# An antibody Fv against replication factor A protein 3

The surface covered by this antibody Fv lies on replication factor A protein 3 from Hymenochaetaceae. It combines strands bearing basic and nonpolar side chains with loops bearing acidic and polar ones.

Target sequence: MENTPRVNSARLGDYVGRTVRLVGEVKRVKDLSAIVQATDMGQVEVKLTTKGDIESVESSFIEVIGTVEDANVMKLHGCINFGQCDLDLDLINFCINLSHDPKFAKIF

Starting Fv: VH: EVQLQQSGAELVRPGASVKLSCTTSGFTSSNLQIHWVKQRPEQGLEWIGRLEWRNGQVKYDPKFQGKATITVDTSSNTAYLHLSSLTSEDTAVYYCDGFLKTRGISYWGPGTSVTVSS VL: DIVMTQSPSSLTVTTGEKVTMTCKSSQSLFDSITGDDYLTWYQQKPGQSPKLLIYWASDRASGVPDRFTGSGSGTDFTLSISGVQAEDLAVYYCQNTYSPIWTFGAGTKLELK

Co-folded model of the target and the binder:
């Protein structure tokens, strides 16, 4: 069974054409586009397809599930709204990087 | 439809306290902030502070620390502004503003007039 | 705190004229993460609550006529009204929404002859 890998902004370029999970903070929503600041503090444009998608990304902290279109661009397929939780983005970023280390990838 | 309703006018004596309400409807709650703004007669706008709806956190302008207390009751969709130790300087209209942070859009309430007189 | 300086303090014009008013901030309101300038313009008519006109320096709020134009970036911002109408009698405030503490300009009062 294939996993949908979690990535930070620095890793997006390695996954162009693939579906990934990206955790971040929504910074702006405008014109079927959202800016999400990933766990490594990089900015990712998340393309939305419908007005309903705008409502789906209205939480401050989300996990974007989507296809990578460019080193800093994703197309939204779905998201997980973390609601009233404030996330420790540095810890999450550490775990993401650890999950991509060959020595530790099998644990994840 | 987004709506903000504010409590009615208050006439109070110096030294008293007052609690103003701002009831919201039609907002998505996770990105909503409630801001409170003071406007003295024929004067400009002064920001008092904000409530982050998602987690109940509040931030104040230092000028209003000790004067203003912002609270929320999420079960009634109501934010409150408590003003203590009232003086004539507190005579003003107090607005609540529903702000959608990620969209940059503000919806202002009608304001509550507070008059402090002896 | 970011100081917001509006000028002029008042304007007197006739209907149909173009008016321009300015707002200057003591620090840049540009956010490199979003690419937006966090400057808001409000209209407050006599006896009414402030009404959102322009957000993010240049975006018109819903229902705002296209005669209202916001422009500028960084620290220097302008609100223009092309073809002023009688209903535009108001005080116009600019506001910083960039910093954790919001600050307002002192306002520009628009009066009609």
């Amino acid at each position: 069974m294939e996993n949908t890998p979690r990535v930070n902004s620095a890793r997006l370029g390695d996954y162009v054409g693939r579906t990934v999970r990206l955790v971040g903070e929504v910074k702006r929503v405008k014109d079927l586009s959202a800016i999400v600041q990933a766990t490594d503090m990089g900015q990712v444009e998340v393309k939305l397809t419908t007005k309903g998608d705008i409502e789906s990304v209205e939480s401050s902290f989300i996990e974007v599930i989507g296809t990578v279109e460019d080193a800093n661009v994703m197309k939204l397929h779905g998201c997980i709204n973390f609601g009233q939780c404030d996330l420790d983005l540095d810890l999450i970023n550490f775990c993401i990087n650890l999950s991509h280390d060959p020595k530790f990838a099998k644990i994840f | 439809e987004v709506q903000l309703q504010q409590s009615g006018a208050e006439l109070v004596r110096p030294g008293a306290s007052v609690k103003l309400s701002c009831t919201t409807s039609g907002f998505t709650s996770s990105n909503l902030q409630i801001h409170w703004v003071k406007q003295r007669p024929e004067q400009g706008l002064e920001w008092i502070g904000r409530l982050e709806w998602r987690n109940g956190q509040v931030k104040y302008d230092p000028k209003f620390q000790g004067k203003a207390t912002i609270t929320v009751d999420t079960s009634s969709n109501t934010a409150y502004l408590h003003l203590s130790s009232l003086t004539s300087e507190d005579t003003a209209v107090y607005y609540c503003d529903g702000f959608l942070k990620t969209r940059g859009i503000s919806y202002w309430g009608p304001g509550t007039s507070v008059t402090v007189s002896s | 705190d970011i100081v917001m300086t509006q000028s002029p303090s008042s304007l007197t014009v006739t209907t149909g004229e173009k008016v321009t008013m300015t707002c200057k901030s003591s620090q840049s309101l540009f956010d490199s993460i979003t690419g937006d300038d966090y400057l808001t313009w409000y209209q407050q008519k006599p006896g009414q609550s402030p009404k959102l006109l322009i957000y993010w320096a240049s975006d018109r709020a819903s229902g705002v006529p296209d005669r209202f134009t916001g422009s500028g970036s960084g620290t220097d911002f302008t609100l223009s009204i092309s073809g002023v109408q009688a209903e535009d009698l108001a005080v116009y405030y600019c506001q910083n929404t960039y910093s954790p503490i919001w600050t307002f300009g002192a306002g520009t009062k628009l009066e009609l002859k």

Numbering is sequential along each chain, not by an antibody scheme. At the start, light-chain D36 and D59 form salt bridges with target R28 and K30, while heavy-chain R54 and R103 pair with target D86 and E58. Heavy-chain T102 shares a backbone hydrogen bond with target V29.

All structures and binding outcomes here are computed, not measured. Each trial makes replacements in the template, the best design so far.

## Trial 1

What follows from heavy-chain T28E+T102D+R103T with light-chain D59W?

Result: Predicted binding is far weaker. No reliable pose emerges, but the replacements remove the charges paired with target E58 and K30, and the added acids might repel E58.

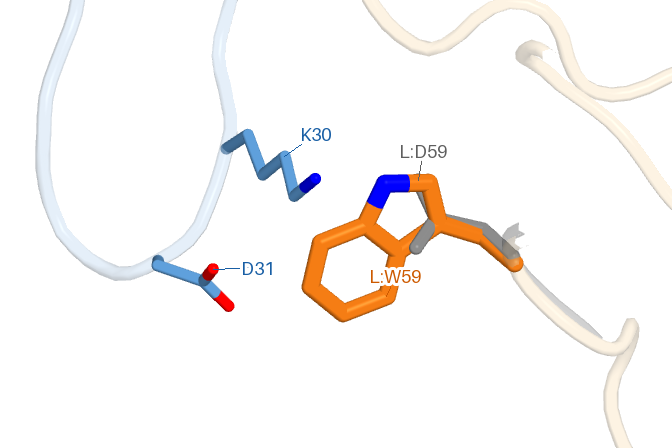
Light-chain D59W, overlaid on the earlier pose near target K30 and D31, with the old side chain gray, the new orange and the target blue. Only one of the repeated predictions is pictured each time, with dashes for its possible hydrogen bonds; the discussion ignores those that don't recur across predictions.

## Trial 2

How does heavy-chain T28K with light-chain I33F+D36E fare?

Result: It is superior by the score and becomes the template. Light-chain I33 touched target K27 and Q43; phenylalanine also reaches I35, V36, Q37 and G42, and its backbone hydrogen-bonds to Q43. The longer light-chain E36 pairs with target K30 as well as R28. Both changes plausibly help, while heavy-chain K28 only grazes the target.

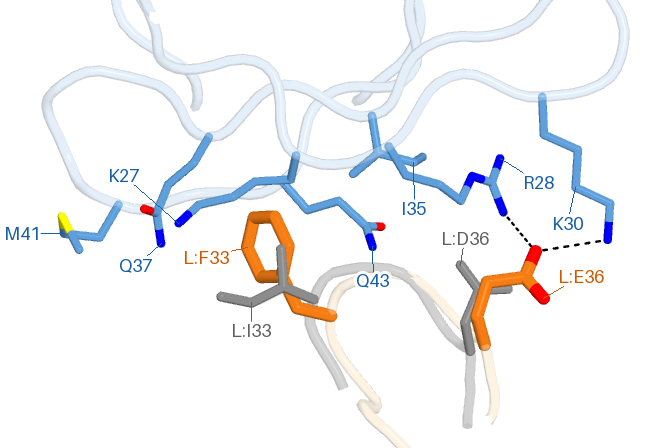
Light-chain I33F+D36E beside target K27, R28, K30, I35 and Q43.

## Trial 3

What about heavy-chain R54Q+T102S with light-chain E36P+D59E?

Result: The set is computed to be highly unfavorable. The complex cannot be placed reliably. Losing the salt bridges from heavy-chain R54 to target D86, and from light-chain E36 to target R28 and K30, is a possible cause.

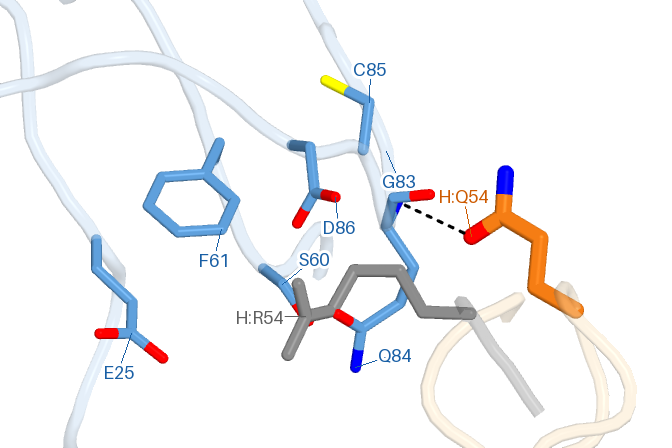
Heavy-chain R54Q near target S60, Q84 and D86.

## Trial 4

Where does heavy-chain S29L+W53M+T102I with light-chain A61D lead?

Result: Predicted binding is stronger, and this becomes the template. Heavy-chain I102 keeps the backbone bond and rests against target V26 and V29, where threonine met V26 and K27. Heavy-chain R103 gains contact with target V29 and hydrogen bonds to the I54 and V57 backbone, though heavy-chain R54 loses target S60. Isoleucine may suit the two nonpolar valines; the other replacements make little or no contact, but could contribute.

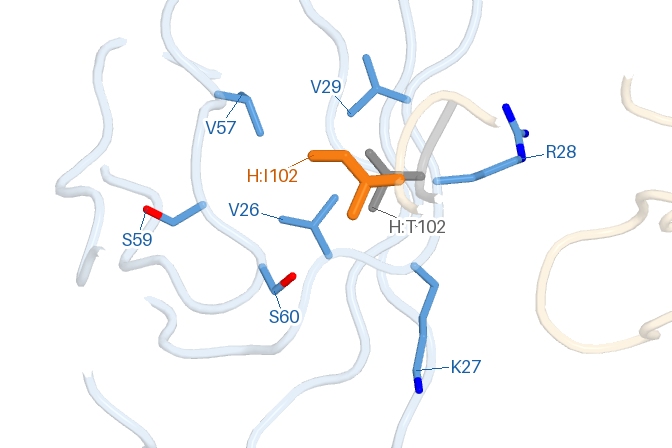
Heavy-chain T102I beside target V26, K27 and V29.

## Trial 5

What happens with heavy-chain N31F+Q33E and light-chain I101P?

Result: The variant is inferior by the score. Heavy-chain N31 hydrogen-bonded to the backbone of target E58; phenylalanine instead lies against E58, S59 and S60. This polar loop may prefer a hydrogen-bond donor. The other two positions make no lasting contact.

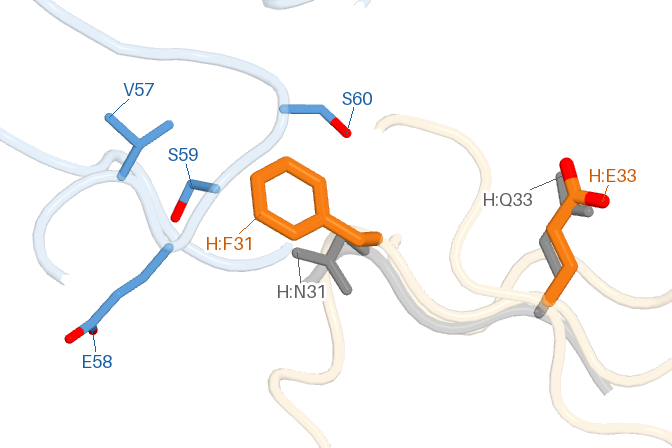
Heavy-chain N31F+Q33E near target E58, S59 and S60.

## Trial 6

How does heavy-chain N55H+K101R with light-chain D59Y compare?

Result: It is expected to be a weaker binder. Light-chain Y59 trades the salt bridge to target K30 for a hydrogen bond and packing, and heavy-chain H55 gains a bond to target D86. However, the unchanged heavy-chain S30 loses target E58, S59 and G83, which may outweigh the new contacts.

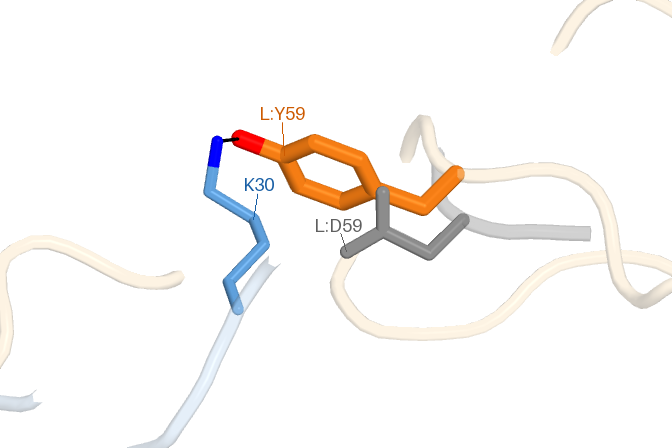
Light-chain D59Y beside target K30.

## Trial 7

What comes of heavy-chain K101R+I102L with light-chain S32F+Y38V?

Result: Predicted binding is much weaker. There is no dependable pose to explain why. Of the replaced residues, only heavy-chain I102 had substantial contact, against target V26 and V29.

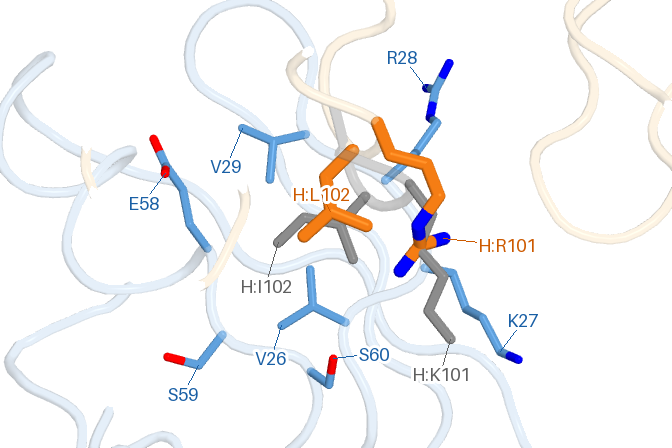
Heavy-chain K101R+I102L near target V26, V29, E58 and S60.

## Trial 8

And heavy-chain L29I with light-chain T34I+Y38A+D59N?

Result: This is far inferior by the score. The pose is uncertain, so the new contacts are unknown. Light-chain T34, Y38 and D59 all faced the target's basic stretch of K27, R28 and K30, and changing them together may disturb that fit.

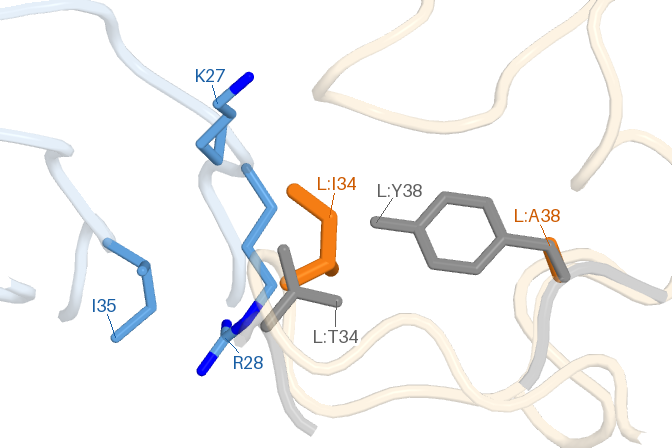
Light-chain T34I+Y38A, overlaid on the earlier pose near target K27, R28 and I35.

## Trial 9

What do heavy-chain V58T+I102T and light-chain E36D+P100E do?

Result: They are computed to be unfavorable. Light-chain D36 keeps target R28 but loses K30, suggesting that the acid's length matters. Heavy-chain T102 keeps its backbone bond to target V29 but no longer packs against it. Either reversion could contribute.

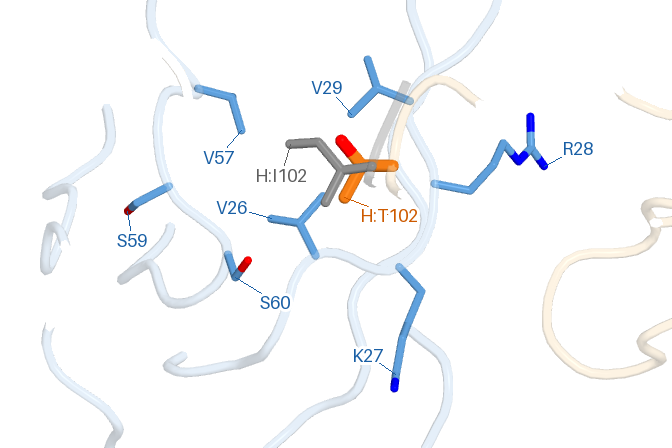
Heavy-chain I102T beside target V26 and V29.

## Trial 10

How about heavy-chain L29Y with light-chain S32T+D59Q?

Result: Predicted binding is about the same, and the template stays. Light-chain Q59 gives up the salt bridge to target K30, while the other two new residues only brush the target. That bridge may be dispensable, perhaps because light-chain E36 also pairs with this lysine.

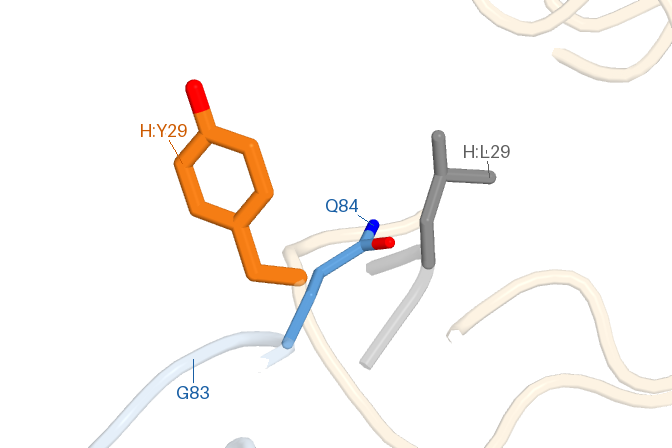
Heavy-chain L29Y with target G83 and Q84.

## Trial 11

What is the effect of heavy-chain S30R+I102T with light-chain F33I?

Result: The variant is expected to be a much weaker binder. Light-chain I33 retains only target K27 from the broad patch the ring covered. Heavy-chain R30 loses serine's bond to the target E58 backbone, and heavy-chain T102 loses packing with target V29. These losses probably add up.

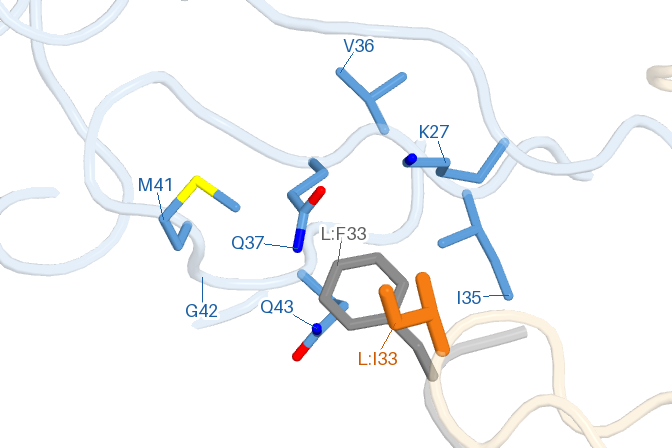
Light-chain F33I near target K27, I35, Q37 and Q43.

## Trial 12

How does the template respond to heavy-chain L29V+S30V+I102V with light-chain F33W?

Result: The set is computed to be strongly unfavorable. Light-chain W33 misses target V36, G42 and the hydrogen bond to Q43, so a larger ring may fit less well. Heavy-chain V30 lacks the hydroxyl to bond with target E58, and heavy-chain R103 exchanges its bonds to the target backbone for a salt bridge with E58.

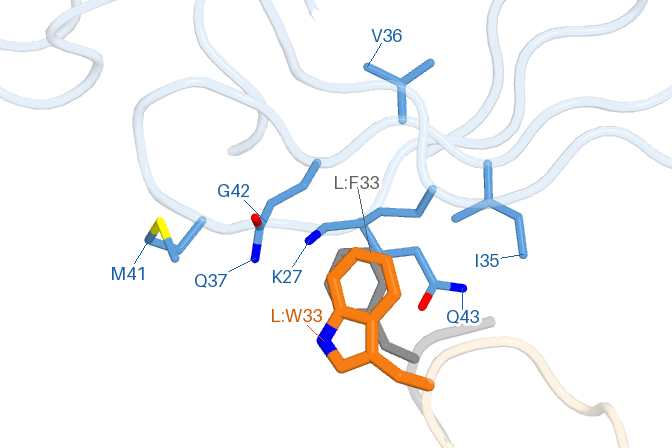
Light-chain F33W near target K27, V36, G42 and Q43.

## Trial 13

What follows from heavy-chain S30T+N55S+I102V with light-chain D59T?

Result: Predicted binding is weaker. Heavy-chain V102 still meets target V26 and V29, but heavy-chain T30 only skims the loops that serine contacted. Heavy-chain R54 loses its bridge to target D86, light-chain T59 makes none to target K30, and heavy-chain R103 again leaves the target backbone. Small replacements may thus shift contacts elsewhere.

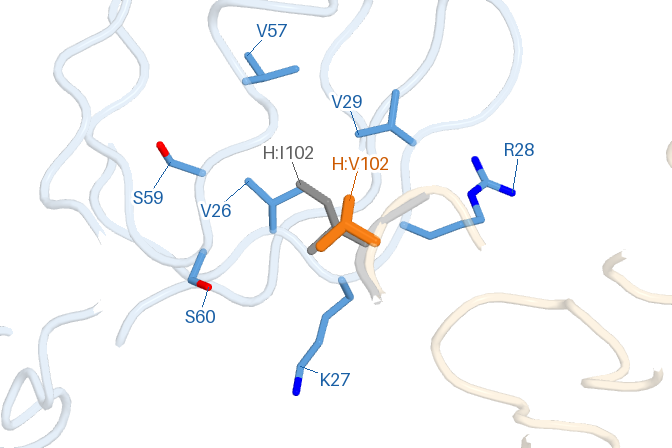
Heavy-chain I102V beside target V26, R28 and V29.

## Trial 14

Where does heavy-chain L29I+S30R+I102L with light-chain S32N stand?

Result: It is inferior by the score. Heavy-chain L102 preserves the contacts with target V26 and V29 and adds K27, but heavy-chain R30 makes no stable contact. Losing serine's interactions, along with the bond from heavy-chain R103 to target V57, is a plausible cost.

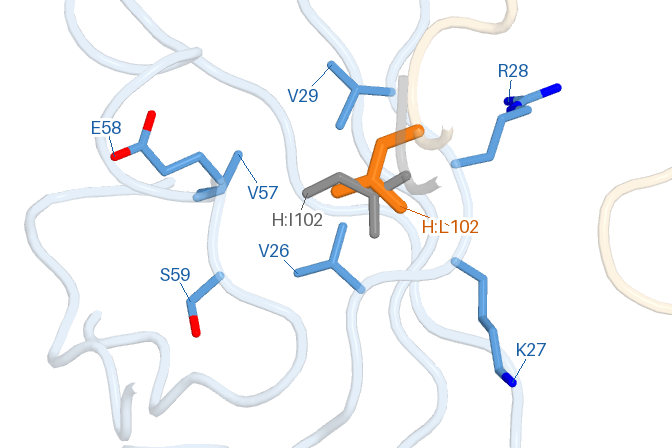
Heavy-chain I102L near target V26, K27, V29 and V57.

## Trial 15

What happens with heavy-chain S30Y and light-chain T34L+E36S?

Result: Predicted binding is far weaker. Short, neutral light-chain S36 loses the bridges to target R28 and K30, and light-chain L34 loses target K27. Heavy-chain Y30 lies against target S59, G83 and Q84 without bonding to E58. Packing apparently does not make up for the missing polar interactions.

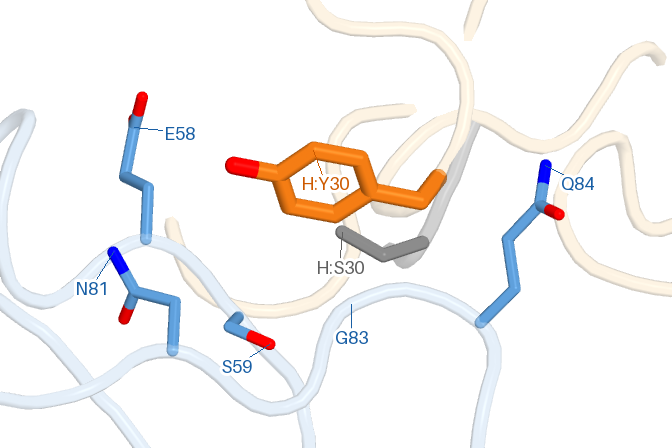
Heavy-chain S30Y near target E58, S59, G83 and Q84.

## Trial 16

How does heavy-chain K101V with light-chain S32N+F33H fare?

Result: It is far inferior by the score. Light-chain H33 contacts only target Q43, suggesting that a smaller, more polar ring cannot cover the patch. The other two positions lose marginal contacts, and heavy-chain S30 shifts from target E58 and S59 to S60.

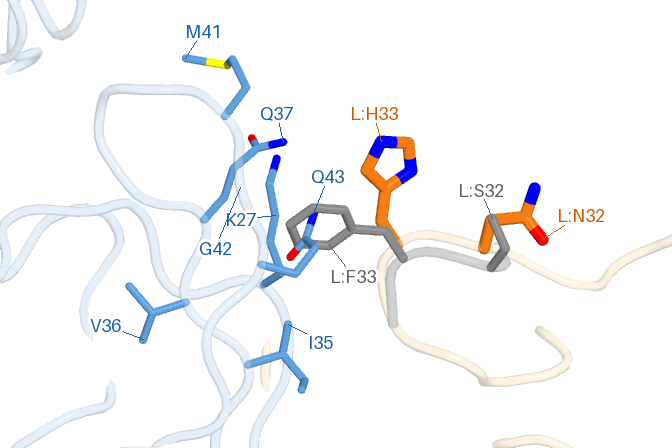
Light-chain S32N+F33H near target K27, I35, Q37 and Q43.

## The final design and what the target wants

The best design is the template from trial 4, carrying heavy-chain T28K+S29L+W53M+T102I and light-chain I33F+D36E+A61D. Its predicted binding is far stronger than that of the starting Fv. The modelled interface, in which heavy-chain K28 also pairs with target E58, is moderately confident.

Final Fv: VH: EVQLQQSGAELVRPGASVKLSCTTSGFKLSNLQIHWVKQRPEQGLEWIGRLEMRNGQVKYDPKFQGKATITVDTSSNTAYLHLSSLTSEDTAVYYCDGFLKIRGISYWGPGTSVTVSS VL: DIVMTQSPSSLTVTTGEKVTMTCKSSQSLFDSFTGEDYLTWYQQKPGQSPKLLIYWASDRDSGVPDRFTGSGSGTDFTLSISGVQAEDLAVYYCQNTYSPIWTFGAGTKLELK

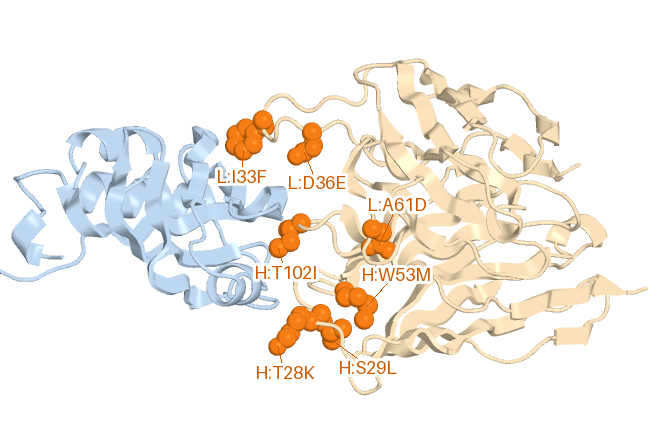
The final complex, with the target pale blue, the binder pale orange and side chains that differ from the start as orange spheres.

Because replacements always come in groups, individual preferences are inferences. Along the target's strands, the predictions favor phenylalanine at light-chain 33 over the patch from I35 to Q43, and glutamate at light-chain 36, long enough to reach both R28 and K30. Light-chain T34 and W56 pack alongside. They also favor isoleucine at heavy-chain 102, against target V26 and V29.

Toward the target's loops, the predictions favor small hydrogen-bond donors, heavy-chain S30 and N31, at the backbone of target E58. They retain heavy-chain R54 opposite target D86, and heavy-chain R103 bonded to the backbone of target I54 and V57.

They disfavor sets that enlarge heavy-chain 30 or 31, shorten or neutralize light-chain E36, or exchange light-chain F33 for isoleucine, histidine or tryptophan.